# Side-chain choices in a minibinder for a Deinococcus glycosyl hydrolase

The target is an alpha-amylase family glycosyl hydrolase from Deinococcus roseus, possibly just one domain of it.

Target sequence: MLKRRGLIALLTLALAACSQQTAPVSPSQIDQQTISGTNIDTWRKQVIYLLIPDRFSNGNTANDNAGAANCFDPASGTKFHGGDLQGVRNKISYIKSLGATTVWTTPVYKQVGLVGSSCGYHGYWANFTNNAADTSVEPKLGSSSDLTGLISDLHLPANNMKFMMDMVVNHAGYGATVASTNPTWFHSNCTGNDITCPLSGLPDFA

Its site includes two strands, around Gln33 and Met165, with neighbouring loops and helices. The binder has 74 residues, with four strands and a helix.

Starting binder: GLRIESLPNMMYITGKKGSAFVFIFKARDDDDRRELVIEVYYRGEWTRYRINADDPNVRRLFMRVLEEVISSLN

Predicted starting complex, target first:
């Protein structure tokens, strides 16, 4: 009767495999806890400088006409004026002199082209050209290296400042794509206009 | 405990149901192991996720946390 023991073991393994297929995350790989606000006290101490990059400072005029056509016009209240991530980098000492400890920008990922007489200079008209893939930095604002450079500059010991990235994810395709397919967030060598490059400011995790 | 070793990378994420603050930083545990820590503030509640930073799946694990956050907002 050793054959009867083998049948019981197979049934046990099948039930265990089915129960594991419903678990979204292994407990041994992610430790999850409800806490009483460790970072809320740190956050409450921040002095926030909120800016729209397009309207702050133009640090690189070469990108003014990059990307979507007919979207650069400093005379139009509803188009891009040429402010960019290099412009923010150039003004960190100014922002610090105001007493700010955190820079919060409006979203910096690629925007739609011309809509009527307006463009997404404010960052809230995300252009997800195939639901999933285009999380690149808005070309009129710069490149992924401009964004990682801004974060790195803010984090320098002499500045000791933080960066808050504003993100809107109320489009189901965007949320699913970012969460499932973009492991480059941990790479130190971002080589494109991928919006996930700022999270690769943790390069020693890769 | 938790010994914090970096400034946080921070996100403010807005979905259909609301918005969350997300704080991502490096830390060490009581055994001096490197951790990636994610703290999420949503609807008055803080949740902490701790991932072994030397885990070869650390990127996939981080993306899974972010996916859970985004799903809860939509």
């Amino acid at each position: 009767m050793l054959k009867r023991r083998g049948l019981i073991a197979l049934l046990t393994l099948a039930l265990a495999a089915c129960s594991q297929q419903t678990a979204p995350v292994s407990p041994s790989q992610i430790d999850q806890q409800t806490i009483s606000g460790t970072n809320i006290d740190t956050w409450r101490k921040q002095v926030i400088y909120l800016l729209i990059p397009d309207r702050f400072s133009n640090g690189n005029t070469a990108n003014d006409n990059a990307g979507a056509a007919n979207c650069f016009d400093p005379a139009s209240g509803t188009k891009f004026h040429g402010g960019d991530l290099q412009g923010v980098r150039n003004k960190i000492s100014y922002i610090k002199s105001l007493g700010a400890t955190t820079v919060w920008t409006t979203p910096v990922y690629k925007q739609v082209g011309l809509v009527g007489s307006s463009c997404g200079y404010h960052g809230y008209w995300a252009n997800f050209t195939n639901n999933a893939a285009d999380t690149s930095v808005e070309p009129k604002l710069g490149s992924s290296s401009d964004l990682t450079g801004l974060i790195s500059d803010l984090h320098l010991p002499a500045n000791n400042m933080k960066f808050m990235m504003d993100m809107v994810v109320n489009h189901a395709g965007y949320g699913a794509t970012v969460a499932s397919t973009n492991p480059t967030w941990f790479h130190s060598n971002c080589t494109g206009n991928d919006i996930t490059c700022p999270l690769s400011g943790l390069p020693d995790f890769a | 405990g938790l010994r914090i070793e970096s400034l946080p990378n921070m996100m403010y994420i807005t979905g259909k149901k609301g918005s969350a603050f997300v704080f991502i930083f490096k830390a060490r545990d009581d055994d001096d192991r490197r951790e990636l820590v994610i703290e999420v503030y949503y609807r008055g509640e803080w949740t902490r996720y701790r991932i072994n930073a030397d885990d070869p799946n650390v990127r996939r694990l981080f993306m899974r946390v972010l996916e859970e956050v985004i799903s809860s907002l939509n």

All structures and binding outcomes here are computed rather than measured. Each mutant carries replacements in the binder and is compared with the baseline, the best design so far.

## The sheet and its flanking loops

Is p.Leu7Val + p.Phe21Tyr bad news for predicted binding?

Result: No, neither good nor bad, and the baseline stays. Binder Val7 keeps the target's His155 and trades Asn160 for Lys162. Tyr21 lies against the target's Trp104 and Met164 as phenylalanine does, so both replacements seem conservative.

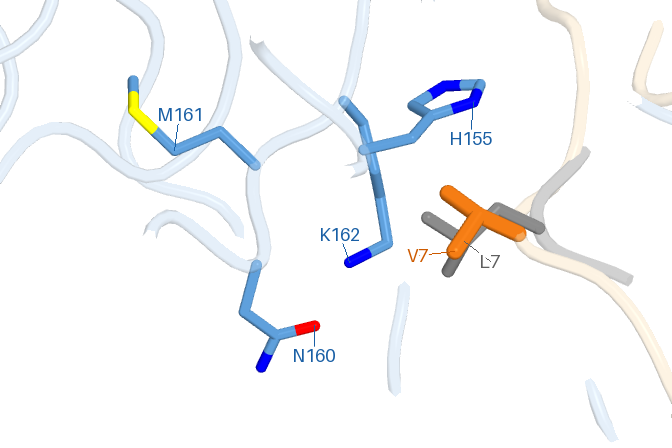
The p.Leu7Val replacement near His155, Asn160 and Lys162, with the old side chain gray, the new one orange and target residues blue. Only one of the repeated predictions is pictured each time, with dashes for its possible hydrogen bonds; the text follows the consensus of the predictions, so the two can differ.

How does p.Pro8Glu + p.Asn9Ser + p.Glu39Arg + p.Asn74Gln change predicted binding?

Result: It erodes it severely, leaving no reliable pose. In the baseline, Pro8 touches the target's Lys162, while Glu39 and Asn74 hydrogen-bond to the target's Asn39 and Val169 backbone, respectively. Disturbing these may matter, but no replacement can be singled out.

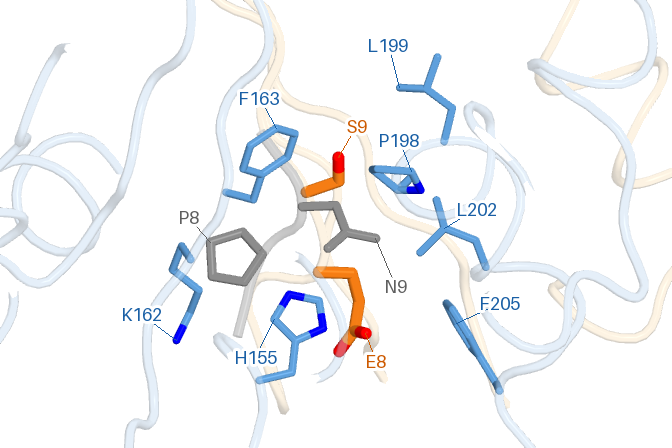
The p.Pro8Glu + p.Asn9Ser replacements near target His155, Lys162 and Leu199.

If we introduce p.Glu39Tyr + p.Glu67Arg, should we expect improvement?

Result: Yes, better binding is expected, and this becomes the baseline. The pose shifts, and Tyr39, in the third strand, gives up glutamate's hydrogen bond to lie against the target's Ile35 and Ile40. A ring plausibly suits these greasy neighbours better than a charge. Helix residue Arg67 retains contact with the target's Ala179, and its share of the gain is unknown.

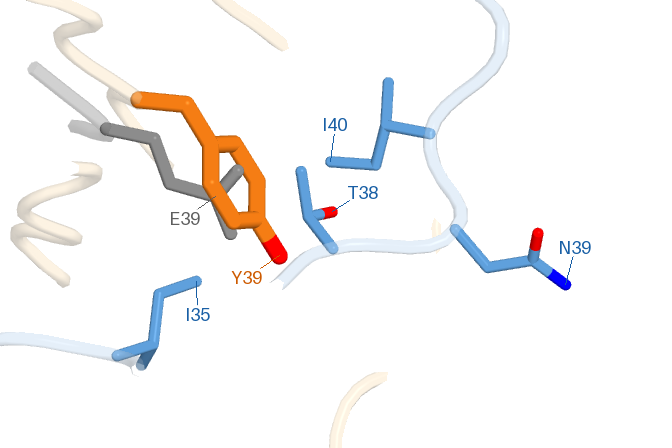
The p.Glu39Tyr replacement beside target Ile35, Asn39 and Ile40.

Is p.Thr14Ile + p.Phe23Tyr bad news for predicted binding?

Result: Yes, very bad, with no dependable pose. Baseline Thr14, in the first strand, pairs its backbone with the target's Met167 and Val169, while Phe23 touches the target's Trp43. Isoleucine removes a hydroxyl and tyrosine adds one, but their effects cannot be separated here.

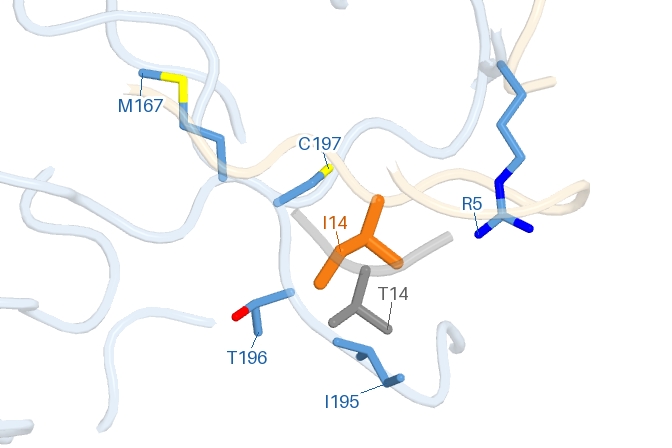
The p.Thr14Ile replacement with target Met167, Ile195 and Thr196.

How does p.Leu7Ser + p.Thr14Ile + p.Trp46Tyr change predicted binding?

Result: It erodes it sharply, and the binder cannot be placed with confidence. Smaller side chains replace Leu7, which meets the target's His155 and Asn160, and Trp46, which covers the target's Ile35 and Thr38. Lost packing may contribute, though the recurrence of binder Ile14 is suspicious.

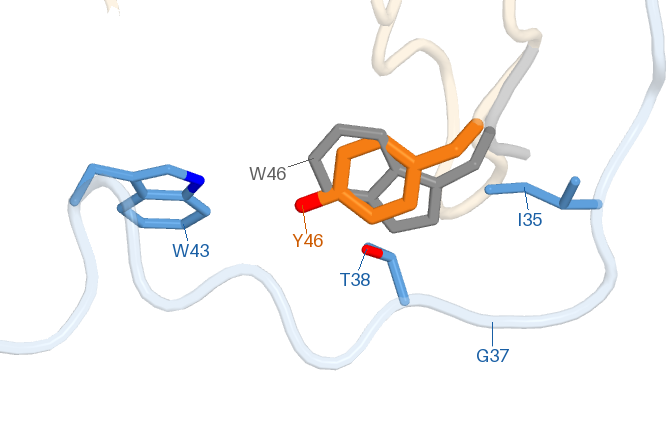
The p.Trp46Tyr replacement, laid onto the earlier pose, near target Ile35 and Thr38.

## Around the target's Ile151 and Trp43

If we introduce p.Asn9Val + p.Phe21Ile + p.Glu35Gln, should we expect improvement?

Result: Yes, predicted binding improves, and all three carry forward. In a shifted pose, Val9 loses asparagine's hydrogen bonds to the target's Pro198 and Leu199 backbone and nestles against Ile151 and Phe205. Second-strand Ile21 moves from the target's Met164 to Trp43, while Gln35 makes no lasting contact. Valine and isoleucine favor strands and nonpolar surroundings, which may explain the joint gain.

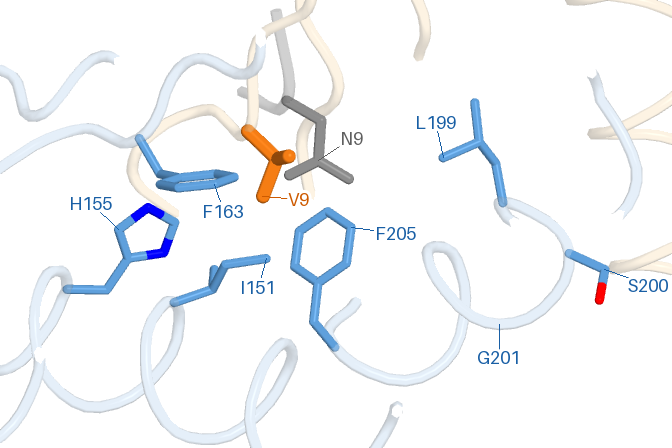
The p.Asn9Val replacement among target Ile151, Leu199 and Phe205.

Is p.Leu2Gln + p.Leu7Tyr + p.Lys26His + p.Tyr49Leu bad news for predicted binding?

Result: Yes, very bad, and no trustworthy pose emerges. Baseline Lys26 hydrogen-bonds to the target's Phe205 backbone, which shorter histidine may not reach. Tyr49 rests on the target's Ile30 and Gln32, and Leu7 on His155 and Asn160, so several separate patches change together.

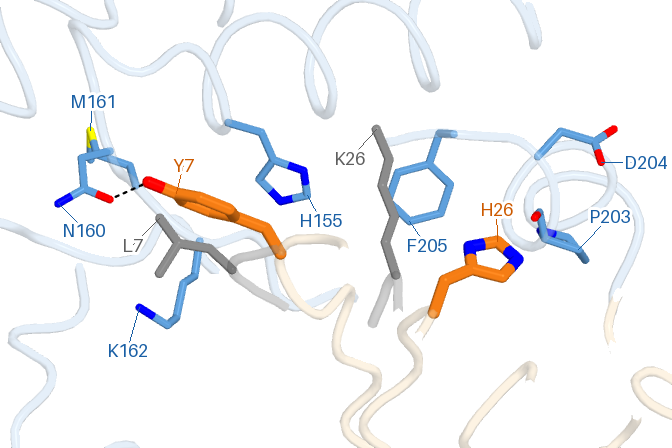
The p.Leu7Tyr + p.Lys26His replacements with target His155, Asn160 and Phe205.

How does p.Val9Ser + p.Thr14Ser + p.Arg67Phe + p.Ile70Met change predicted binding?

Result: It erodes it greatly. The pose shifts, and Ser9 loses the target's Ile151, while Ser14 keeps its backbone pairing. Phe67 cannot form arginine's salt bridge to the target's Asp194 and, like Met70, touches the target's Phe186. The new greasy contacts apparently fail to offset the losses.

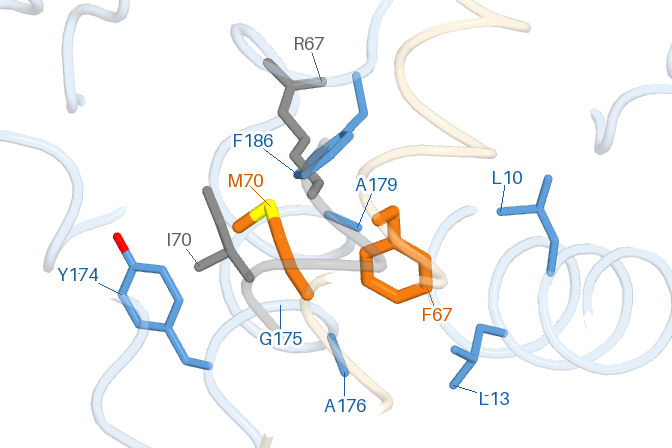
The p.Arg67Phe + p.Ile70Met replacements near target Ala179 and Phe186.

If we introduce p.Ile21Glu + p.Asp32Gly, should we expect improvement?

Result: No, expect a decline. Glu21 swaps packing against the target's Trp43 for a salt bridge with Arg44, and binder Phe23 and Phe25 slip off the target's Ile40. The charge pair may be worth less than that packing. Binder position 32 has no steady contact either way, though glycine could loosen its strand.

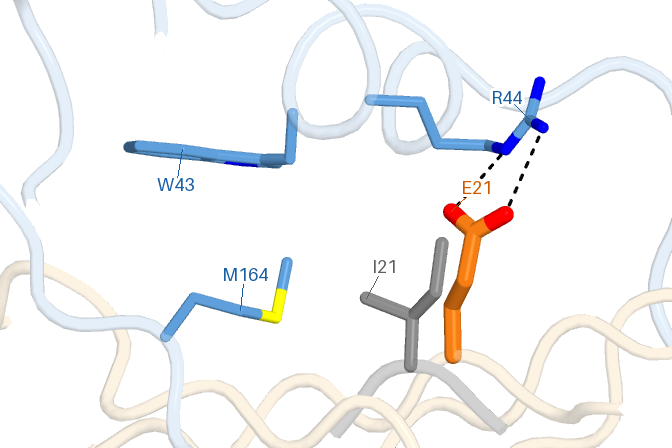
The p.Ile21Glu replacement beside target Trp43, Arg44 and Met164.

Is p.Val9Ser + p.Ile21Phe + p.Ser71Ala bad news for predicted binding?

Result: Yes, very bad. Ser9 hydrogen-bonds to the target's Gly201 and Leu202 backbone but abandons Ile151, and neighbouring Met10 loses its backbone bond to the target's Phe163. Phe21 returns to the target's Trp104 and Met164, while Ala71 has no steady partner. Again, polar bonds at binder position 9 seem a poor trade for packing.

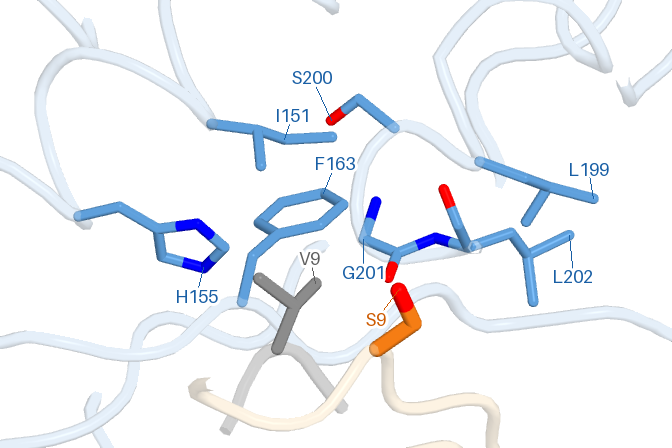
The p.Val9Ser replacement near target Ile151, Gly201 and Leu202.

## The helix and the paired strands

How does p.Glu45Ala + p.Leu66Tyr change predicted binding?

Result: It erodes it. Helix residue Tyr66 presses against the target's Leu199, which leucine only grazes, and binder position 45 makes no steady contact before or after. These contacts do not explain the decline.

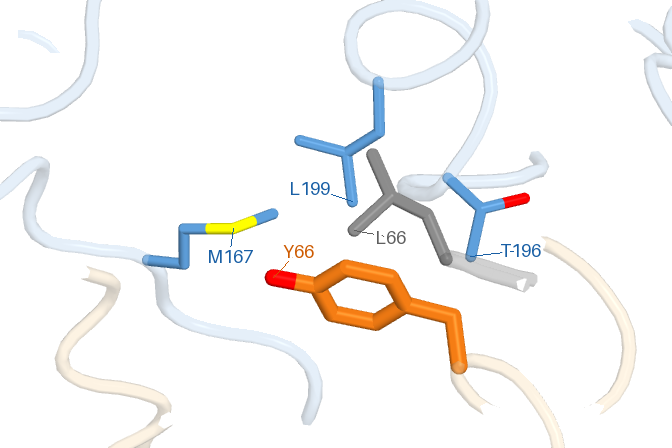
The p.Leu66Tyr replacement near target Met167, Thr196 and Leu199.

If we introduce p.Met10Lys + p.Phe23Gly + p.Asn57Gln, should we expect improvement?

Result: No, expect a steep decline. Lys10 keeps its backbone pairing but loses side-chain contact with the target's Lys162 and Phe163. Gly23 leaves the target's Ile40 and only brushes Trp43. Stripping this nonpolar patch probably outweighs the new hydrogen bond from Gln57 to the target's Gln29.

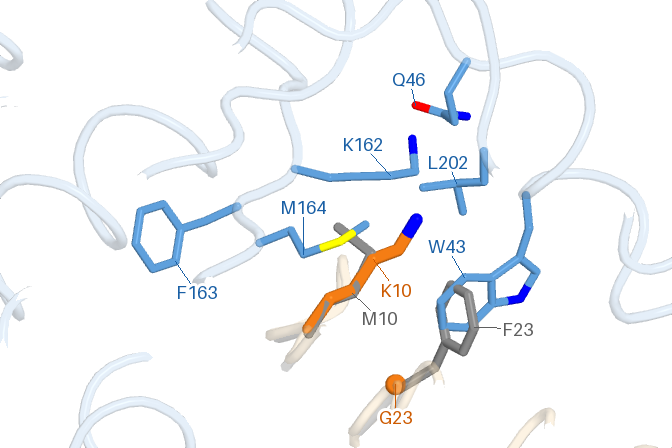
The p.Met10Lys + p.Phe23Gly replacements near target Trp43, Lys162 and Phe163, with the old binder laid onto the new pose.

Is p.Thr14Ile + p.Ile24Phe + p.Lys26Ser bad news for predicted binding?

Result: Yes, very bad, with no credible pose. Serine probably cannot reach the target's Phe205 backbone as Lys26 does, and Ile24 has no steady contact to lose. Binder Ile14 has now accompanied three lost poses, which implicates it without isolating it.

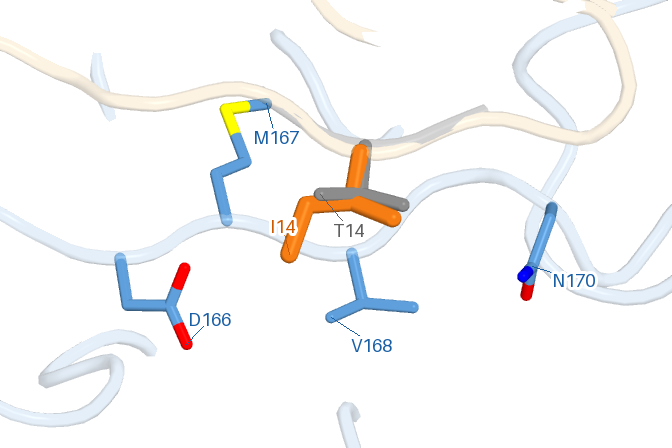
The p.Thr14Ile replacement, laid onto the earlier pose, beside target Met167, Val168 and Asn170.

How does p.Tyr12Arg + p.Ser19Pro + p.Phe23Tyr + p.Phe25Tyr change predicted binding?

Result: It boosts it, giving a new baseline. Arg12 preserves the strand pairing and contact with the target's Trp104, and adds a salt bridge to Asp166. Tyr23 lies against the target's Ile40 and Thr42 and hydrogen-bonds to the Trp43 backbone. Tyr25 stays on the target's Ile40, and Pro19 has no steady contact. Adding polar bonds while retaining packing plausibly helps, and the earlier failure involving Tyr23 now points further toward Ile14.

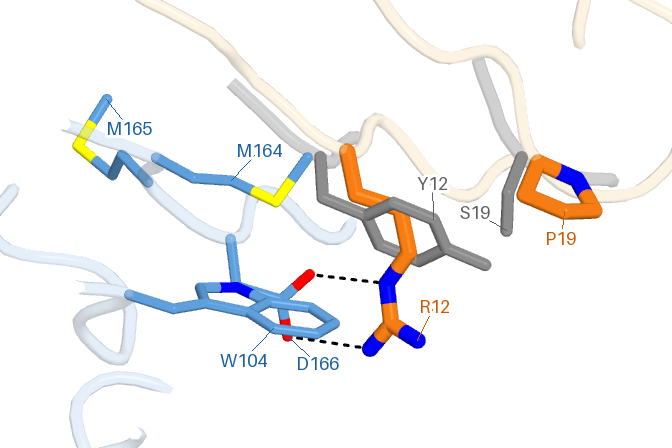
The p.Tyr12Arg + p.Ser19Pro replacements with target Trp104, Met164 and Asp166.

If we introduce p.Thr14Ser + p.Ile21Lys + p.Lys26Glu + p.Arg48Ser, should we expect improvement?

Result: No, expect a large decline. The pose shifts, Lys21 loses the target's Trp43 and Met164, and Glu26 leaves the target's Asp204 and Phe205, perhaps repelled by their negative charge. Ser14 and Ser48 keep their backbone pairing, but Ser48 lacks arginine's extra hydrogen bond to the target's Gln33.

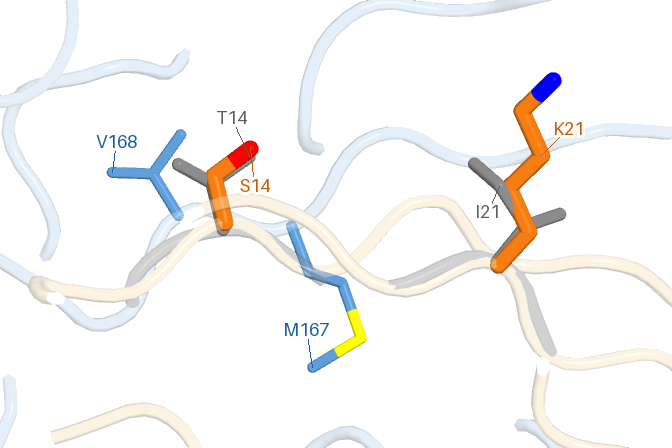
The p.Thr14Ser + p.Ile21Lys replacements with target Met167 and Val168, the old binder laid onto the new pose.

Is p.Tyr23Phe + p.Met63Asn + p.Arg67Leu bad news for predicted binding?

Result: Yes, it is bad news. Phe23 lacks the hydroxyl that reaches the target's Trp43 backbone, and Asn63 loses the target's Ser200. Leu67 touches the target's Thr196 but forfeits arginine's bonds to Asp194 and the Trp185 backbone. Losing these polar anchors probably contributes.

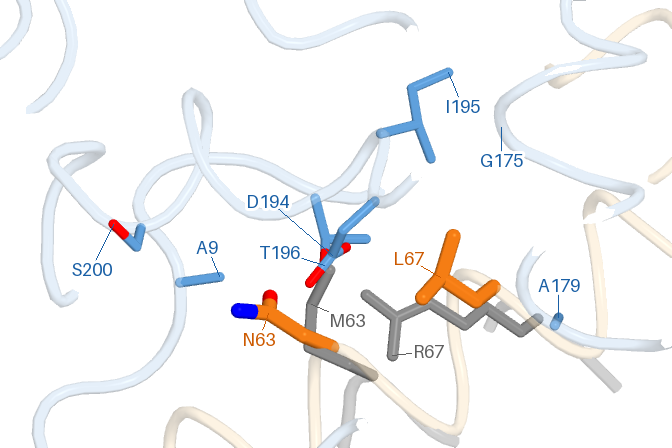
The p.Met63Asn + p.Arg67Leu replacements near target Asp194, Thr196 and Ser200.

## What the target wants

The best design is the baseline carrying p.Asn9Val + p.Tyr12Arg + p.Ser19Pro + p.Phe21Ile + p.Phe23Tyr + p.Phe25Tyr + p.Glu35Gln + p.Glu39Tyr + p.Glu67Arg. It is predicted to bind far better than the start, with a confidently modelled interface.

Final binder: GLRIESLPVMMRITGKKGPAIVYIYKARDDDDRRQLVIYVYYRGEWTRYRINADDPNVRRLFMRVLREVISSLN

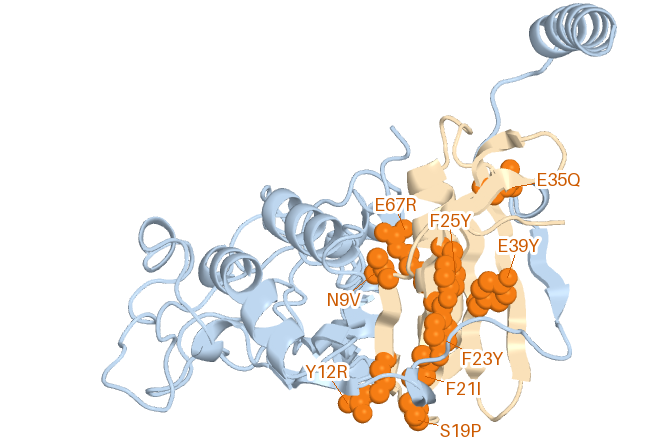
The final complex, with the target pale blue, the binder pale orange and side chains that differ from the start as orange spheres.

The predictions favor two stretches of backbone pairing: binder residues 10, 12 and 14 with the target's Phe163 to Val169, and binder residues 46, 48 and 50 with the target's Ile35, Gln33 and Asp31.

Around these, they favor nonpolar binder side chains, with Val9 against the target's Ile151, Met10 and Ile21 against Trp43 and Met164, and tyrosine rings at 23, 25 and 39 against Ile40. Long, positive binder side chains suit the acidic spots: Arg12 for the target's Asp166, Arg67 for Asp194 and Lys26 near Asp204.

Although no replacement was tested alone, the predictions advise keeping binder Thr14 and avoiding serine at 9, charges at 10 or 21, glycine at 23 and nonpolar substitutes for Arg67.